Biochemist: How does a nanobody grip a site where nonpolar side chains on helices and strands lie beside polar, charged loops? It has to cover the greasy surface without stranding a charge away from water. Our target is tRNA 2-thiouridine synthesizing protein C from Pseudoteredinibacter.

Target sequence: MSQPSPKNIALICHHSPYGSAKARELIDVALAAAAFDQNVSLIFMGAGVLQLKDGQDPSSIEQKNLGKLLSMLELYDIENIFALDSAIEQFGMKDGSLSAAAKVVDAQNIANWLQEQDICVSL

Starting nanobody: EVQLVESGGGLVQPGGSLRLSCAASGRTSSIFLMGWFRQAPGKGRELVASISGSGDITYYPDSVEGRFTISRDNAKRMVYLQMNSLRAEDTAVYYCAALDIPGPGELDVYWGQGTQVTVSS

Structural biologist: Every structure and change in binding here is a model's prediction, not a measurement. Numbering runs sequentially along each chain, with no antibody scheme. Each design is compared with the best so far, the parent sequence.

Biochemist: What does L33R, in the binder's CDR1, do?

Structural biologist: It is favored by the calculation and becomes the parent sequence. The starting nanobody has no reliable placement, whereas this one settles with R33 against target F36. Arginine may suit that spot because it can lie along an aromatic ring while keeping its charge near water.

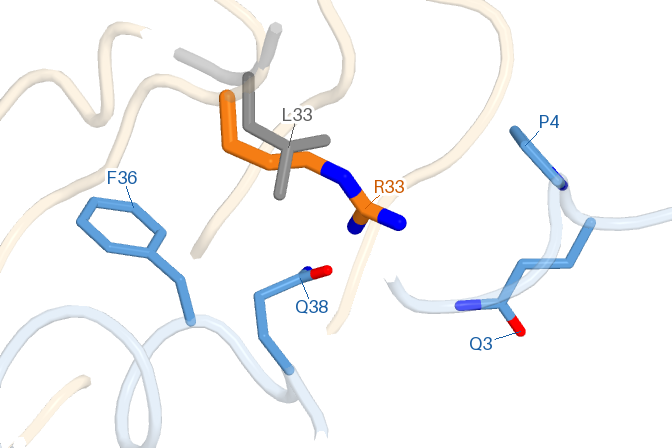
L33R beside target Q3, P4, F36 and Q38, with the old side chain gray, the new one orange and target residues blue. Each close-up shows one of several predicted models, with close polar atoms joined by dashes; the description keeps to bonds found in a majority of the models.

Biochemist: How about S50W in CDR2 with L99R in CDR3?

Structural biologist: The calculation strongly disfavors the pair. In the parent sequence, S50 rests on target F36, and L99 on target A33, F36 and Q38. The variant has no dependable pose. Tryptophan may crowd the ring, or arginine may bring charge into a largely nonpolar contact.

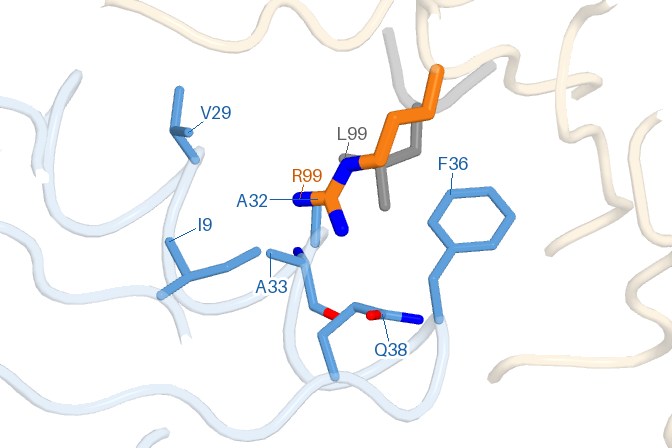
L99R overlaid on the parent's pose, near target A32, A33, F36 and Q38.

Biochemist: And R33S with L99D?

Structural biologist: Strongly disfavored, so the parent sequence stays. Both original side chains meet target F36, and without them the placement is uncertain. Serine has little reach, and aspartate is probably costly to bury against a ring.

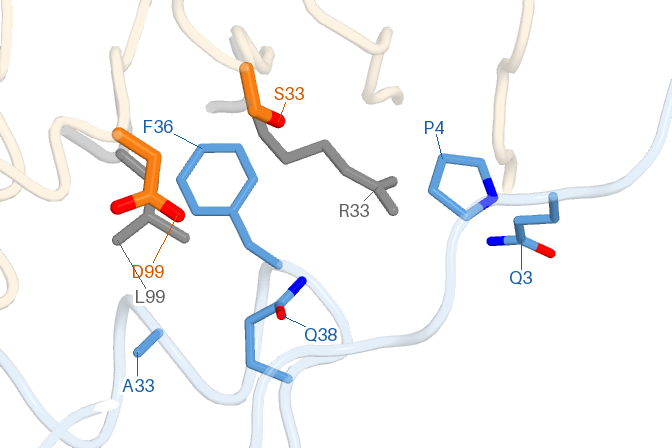
R33S and L99D overlaid on the parent's pose, near target A33, F36 and Q38.

Biochemist: What happens with Y59R alone, in CDR2?

Structural biologist: It is disfavored and dropped. Y59 has no consistent contact with the target, yet the arginine variant cannot be placed reliably. The contacts don't explain this result.

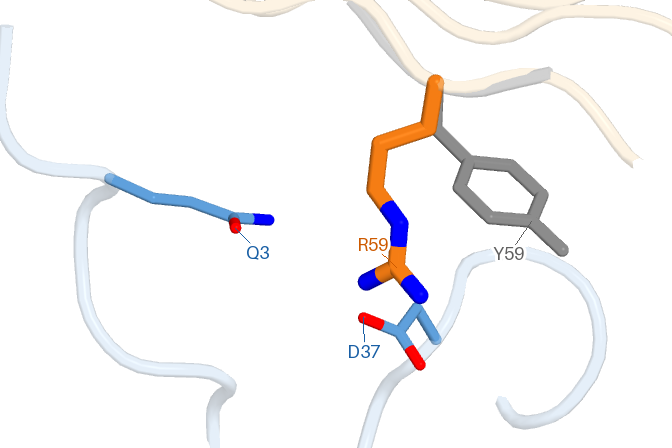
Y59R overlaid on the parent's pose, near target Q3 and D37.

Biochemist: Suppose I57Q, in CDR2, comes with L99V.

Structural biologist: That design is heavily disfavored. I57 lies against Q3 and P4 near the target's N terminus, L99 sits by target F36, and the variant has no clear pose. Valine is nonpolar but shorter than leucine, so reach may matter, though I57Q could also be responsible.

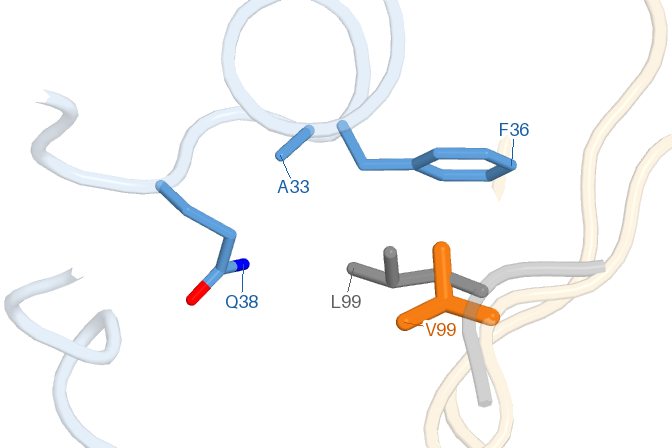
L99V overlaid on the parent's pose, near target A33, F36 and Q38.

Biochemist: What about M34L in CDR1 and A98I in CDR3?

Structural biologist: The calculation is essentially indifferent, and neither is kept. M34 and A98 only graze target F36. Afterwards L34 still grazes it, and I98 has no persistent contact. These positions seem to tolerate this nonpolar pair without gaining from it.

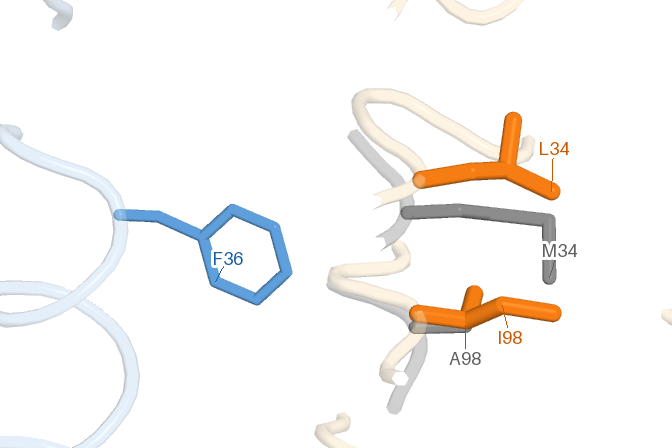
M34L and A98I with target F36.

Biochemist: And M34I with A98Q, at the same positions?

Structural biologist: This pair is strongly disfavored. Two glancing contacts with target F36 give way to an uncertain pose, but they seem too slight to explain it. A beta-branched or polar side chain might disturb the nanobody's own packing at the base of its loops.

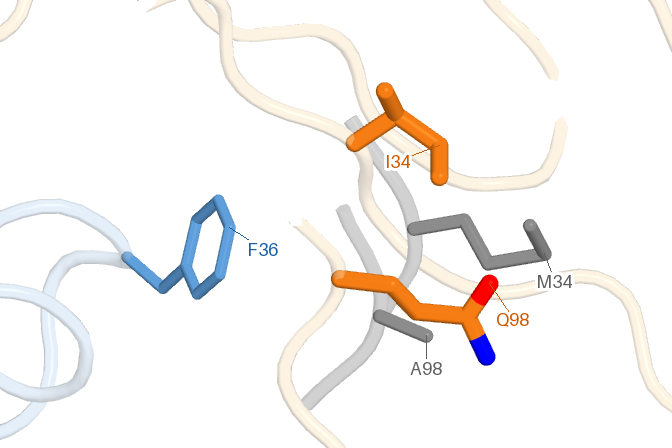
M34I and A98Q with target F36.

Biochemist: How do L99M and L107P fare, both in CDR3?

Structural biologist: They are disfavored by a wide margin. L107 covers target I9 and V29, extending the nonpolar contact that L99 makes around target F36. No reliable pose remains. Proline could reshape the loop, and flexible methionine may fit less snugly than leucine.

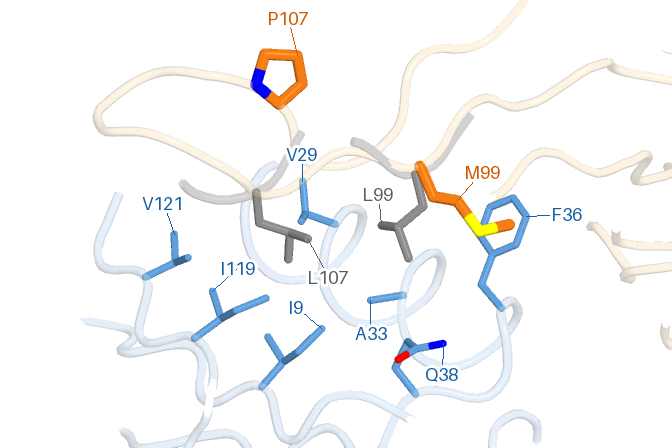
L99M and L107P overlaid on the parent's pose, near target I9, V29, A33 and F36.

Biochemist: What of I57V with L99S?

Structural biologist: The calculation strongly disfavors it. Both side chains shrink, one facing target Q3 and P4, the other target A33, F36 and Q38, and the binder's position becomes unclear. Lost nonpolar surface is a plausible cause.

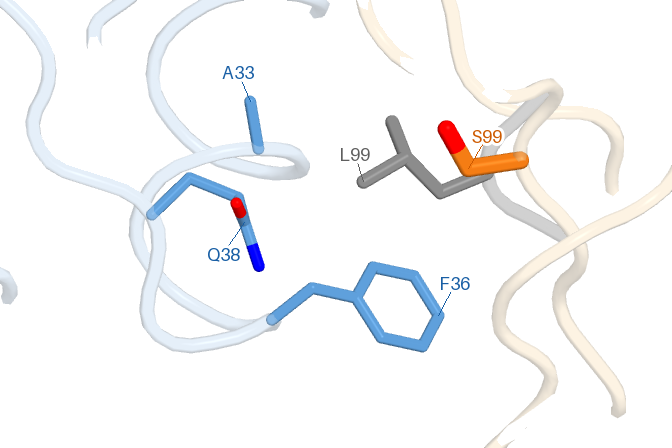
L99S overlaid on the parent's pose, near target A33, F36 and Q38.

Biochemist: In CDR1, what do F32Y and R33T do?

Structural biologist: They are sharply disfavored. F32 leans on target K7 and Q38, and R33 on target F36, while the variant finds no convincing placement. Threonine may be too short to stand in for arginine, but I can't separate that from tyrosine's added hydroxyl.

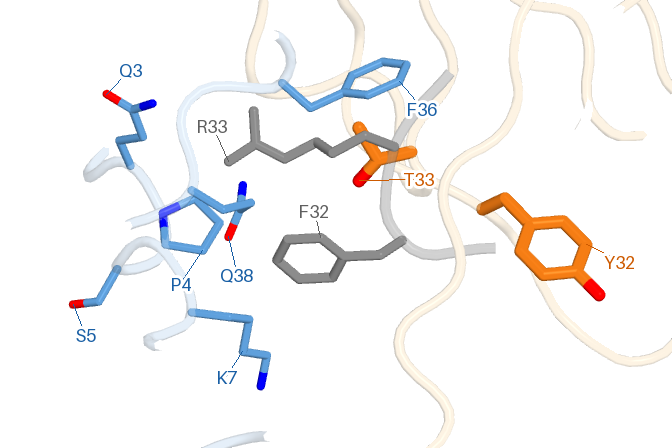
F32Y and R33T overlaid on the parent's pose, near target K7, F36 and Q38.

Biochemist: And F32E with I57P?

Structural biologist: That design is favored, and both mutations join L33R in the parent sequence. E32 keeps the contact with target K7 but loses Q38. P57 only brushes target Q3, where isoleucine lay against Q3 and P4. Binder I101 also gains a contact with target K7. Glutamate may suit the lysine's positive charge, although no salt bridge is predicted and neither mutation can take sole credit.

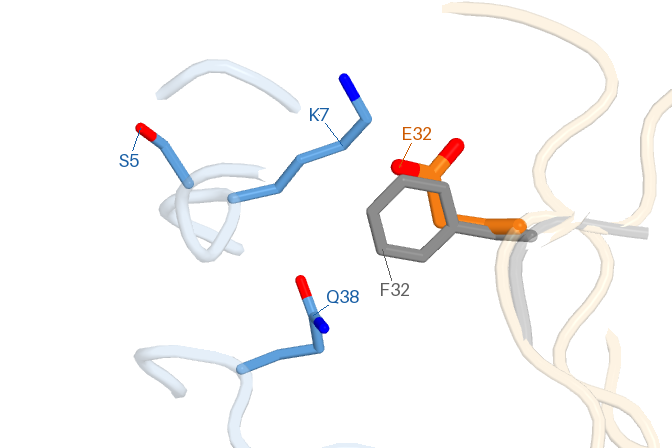
F32E with target S5, K7 and Q38.

Biochemist: What follows from R33I and L99G?

Structural biologist: They are strongly disfavored and left behind. R33 and L99 both still press on target F36 in the parent sequence, and the variant has no trustworthy pose. Glycine removes the side chain entirely, probably leaving a gap and loosening CDR3.

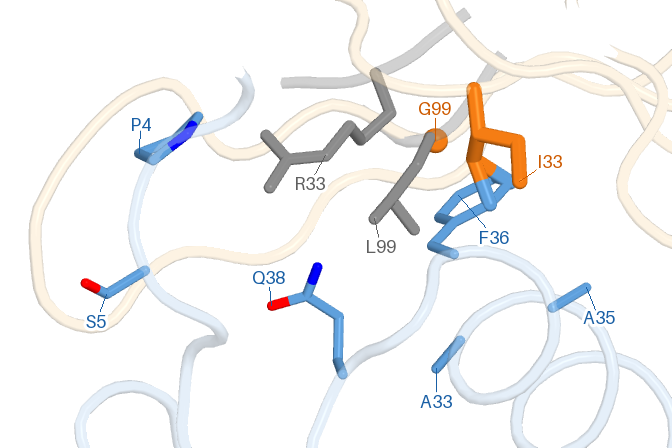
R33I and L99G with target A33, A35, F36 and Q38.

Biochemist: How about I101L and G105K in CDR3?

Structural biologist: The calculation favors them, and both carry forward. I101 contacts target K7 and I119, and L101 keeps those while reaching target I9. Position 105 only skims target C120 and V121, as either glycine or lysine. Leucine's shape may fit the strand residues better, though a contribution from the lysine remains possible.

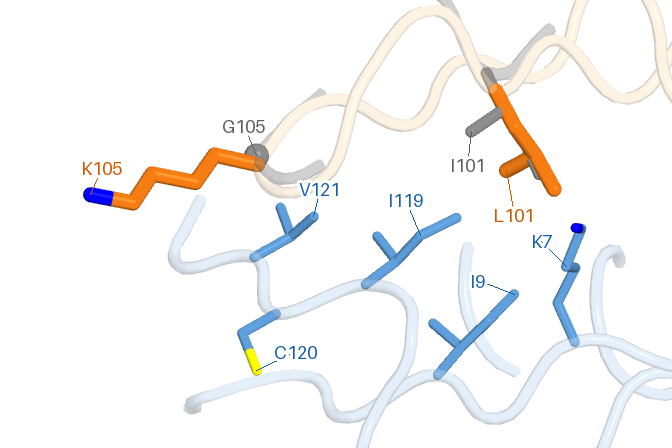
I101L and G105K with target K7, I9, I119, C120 and V121.

Biochemist: What does L99T with L107V give?

Structural biologist: A strongly disfavored design, which is not kept. The nanobody adopts a different pose. Position 99 leaves target A33, F36 and Q38 for L75 and Y76, while position 107 leaves target I9 and V29 for L31 and M72. The shorter side chains may no longer fill the original site.

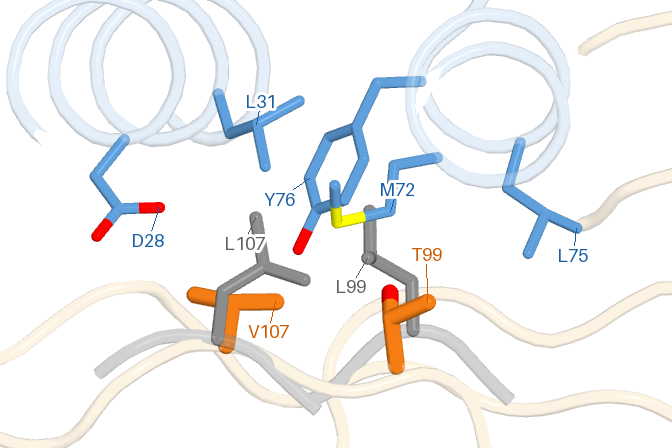
L99T and L107V near target L31, M72, L75 and Y76, with the parent overlaid on the variant's pose.

Biochemist: And G35L in CDR1 with P104Q in CDR3?

Structural biologist: Heavily disfavored by the calculation. G35 lightly touches target F36, and P104 makes a backbone-to-backbone hydrogen bond with target C120. The variant's placement is unresolved. Leucine may lack room, or proline may be needed to hold the backbone in shape for that bond.

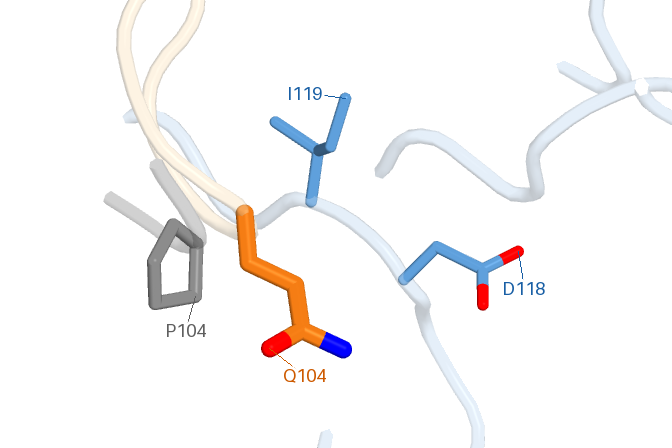
P104Q with target D118 and I119.

Biochemist: What about S52T together with Y59R, in CDR2?

Structural biologist: The pair is favored and enters the parent sequence. T52 rests on target P4, as serine did. Where Y59 had no lasting contact, R59 hydrogen-bonds to the backbone of target A34 and A35 and lies against target D37. Arginine is a good donor for carbonyls near a helix end, which may help here. But Y59R alone is disfavored in the earlier parent, so any benefit seems to depend on S52T or the mutations adopted in between.

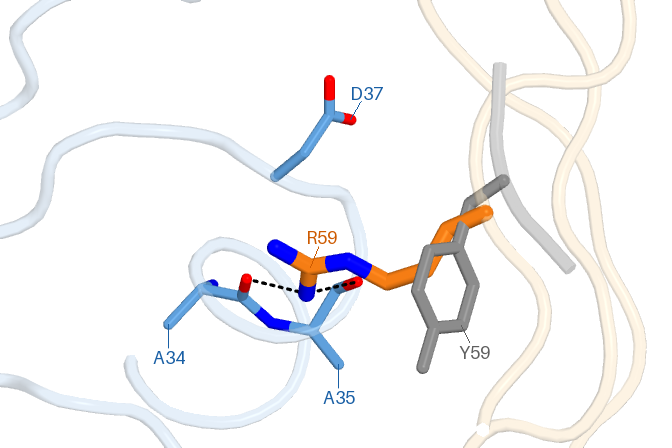
Y59R with target A34, A35 and D37.

Biochemist: How does A98Y with L99A come out?

Structural biologist: The calculation strongly disfavors it, and the parent sequence stands. Both positions leave target F36 as the pose changes, with Y98 grazing target L75 and A99 resting on target M72. Moving bulk from position 99 to 98 may spoil the fit around the ring.

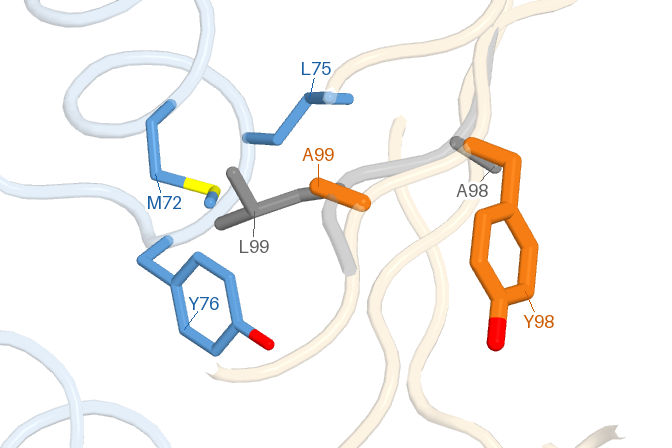
A98Y and L99A near target M72, L75 and Y76, with the parent overlaid on the variant's pose.

Biochemist: Which design is best overall?

Structural biologist: The one carrying F32E, L33R, S52T, I57P, Y59R, I101L and G105K. It is strongly favored over the start, and its interface is predicted with confidence.

Final nanobody: EVQLVESGGGLVQPGGSLRLSCAASGRTSSIERMGWFRQAPGKGRELVASITGSGDPTRYPDSVEGRFTISRDNAKRMVYLQMNSLRAEDTAVYYCAALDLPGPKELDVYWGQGTQVTVSS

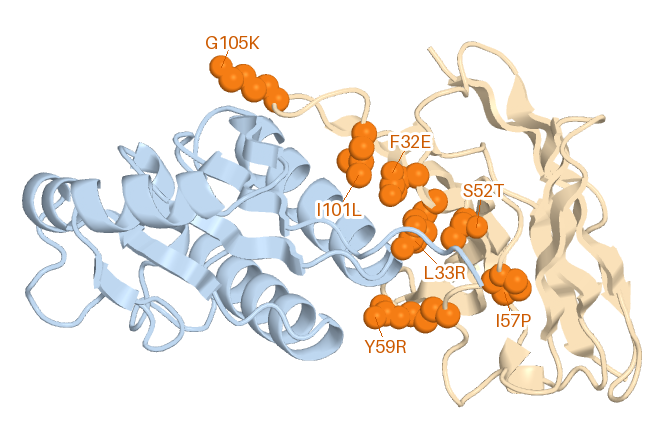
The final complex, with the target pale blue, the binder pale orange and side chains that differ from the start as orange spheres.

Biochemist: So what does this target want from a binder?

Structural biologist: The predictions favor surrounding target F36, here with binder R33, S50, A97 and L99, plus framework F37 and L47. Arginine at 33 is the only gain isolated by a single mutation, and in the final design it also forms a salt bridge with target D37. CDR3 extends the nonpolar contact, with L101 on target K7, I9 and I119, L107 on target I9 and V29, and V109 on target A32.

Around that core, the favored designs put E32 against target K7, T52 on target P4, and the P104 backbone against that of target C120. R59 adds hydrogen bonds to the target's helix backbone, though only in a suitable sequence context.

The predictions argue most consistently against replacing L99. Every design that does so is strongly disfavored, whether the substitute is charged, polar, smaller or methionine, although each carries a second mutation. With the same caveat, they favor keeping R33, P104 and L107 and avoiding bulk at binder positions 35 and 50.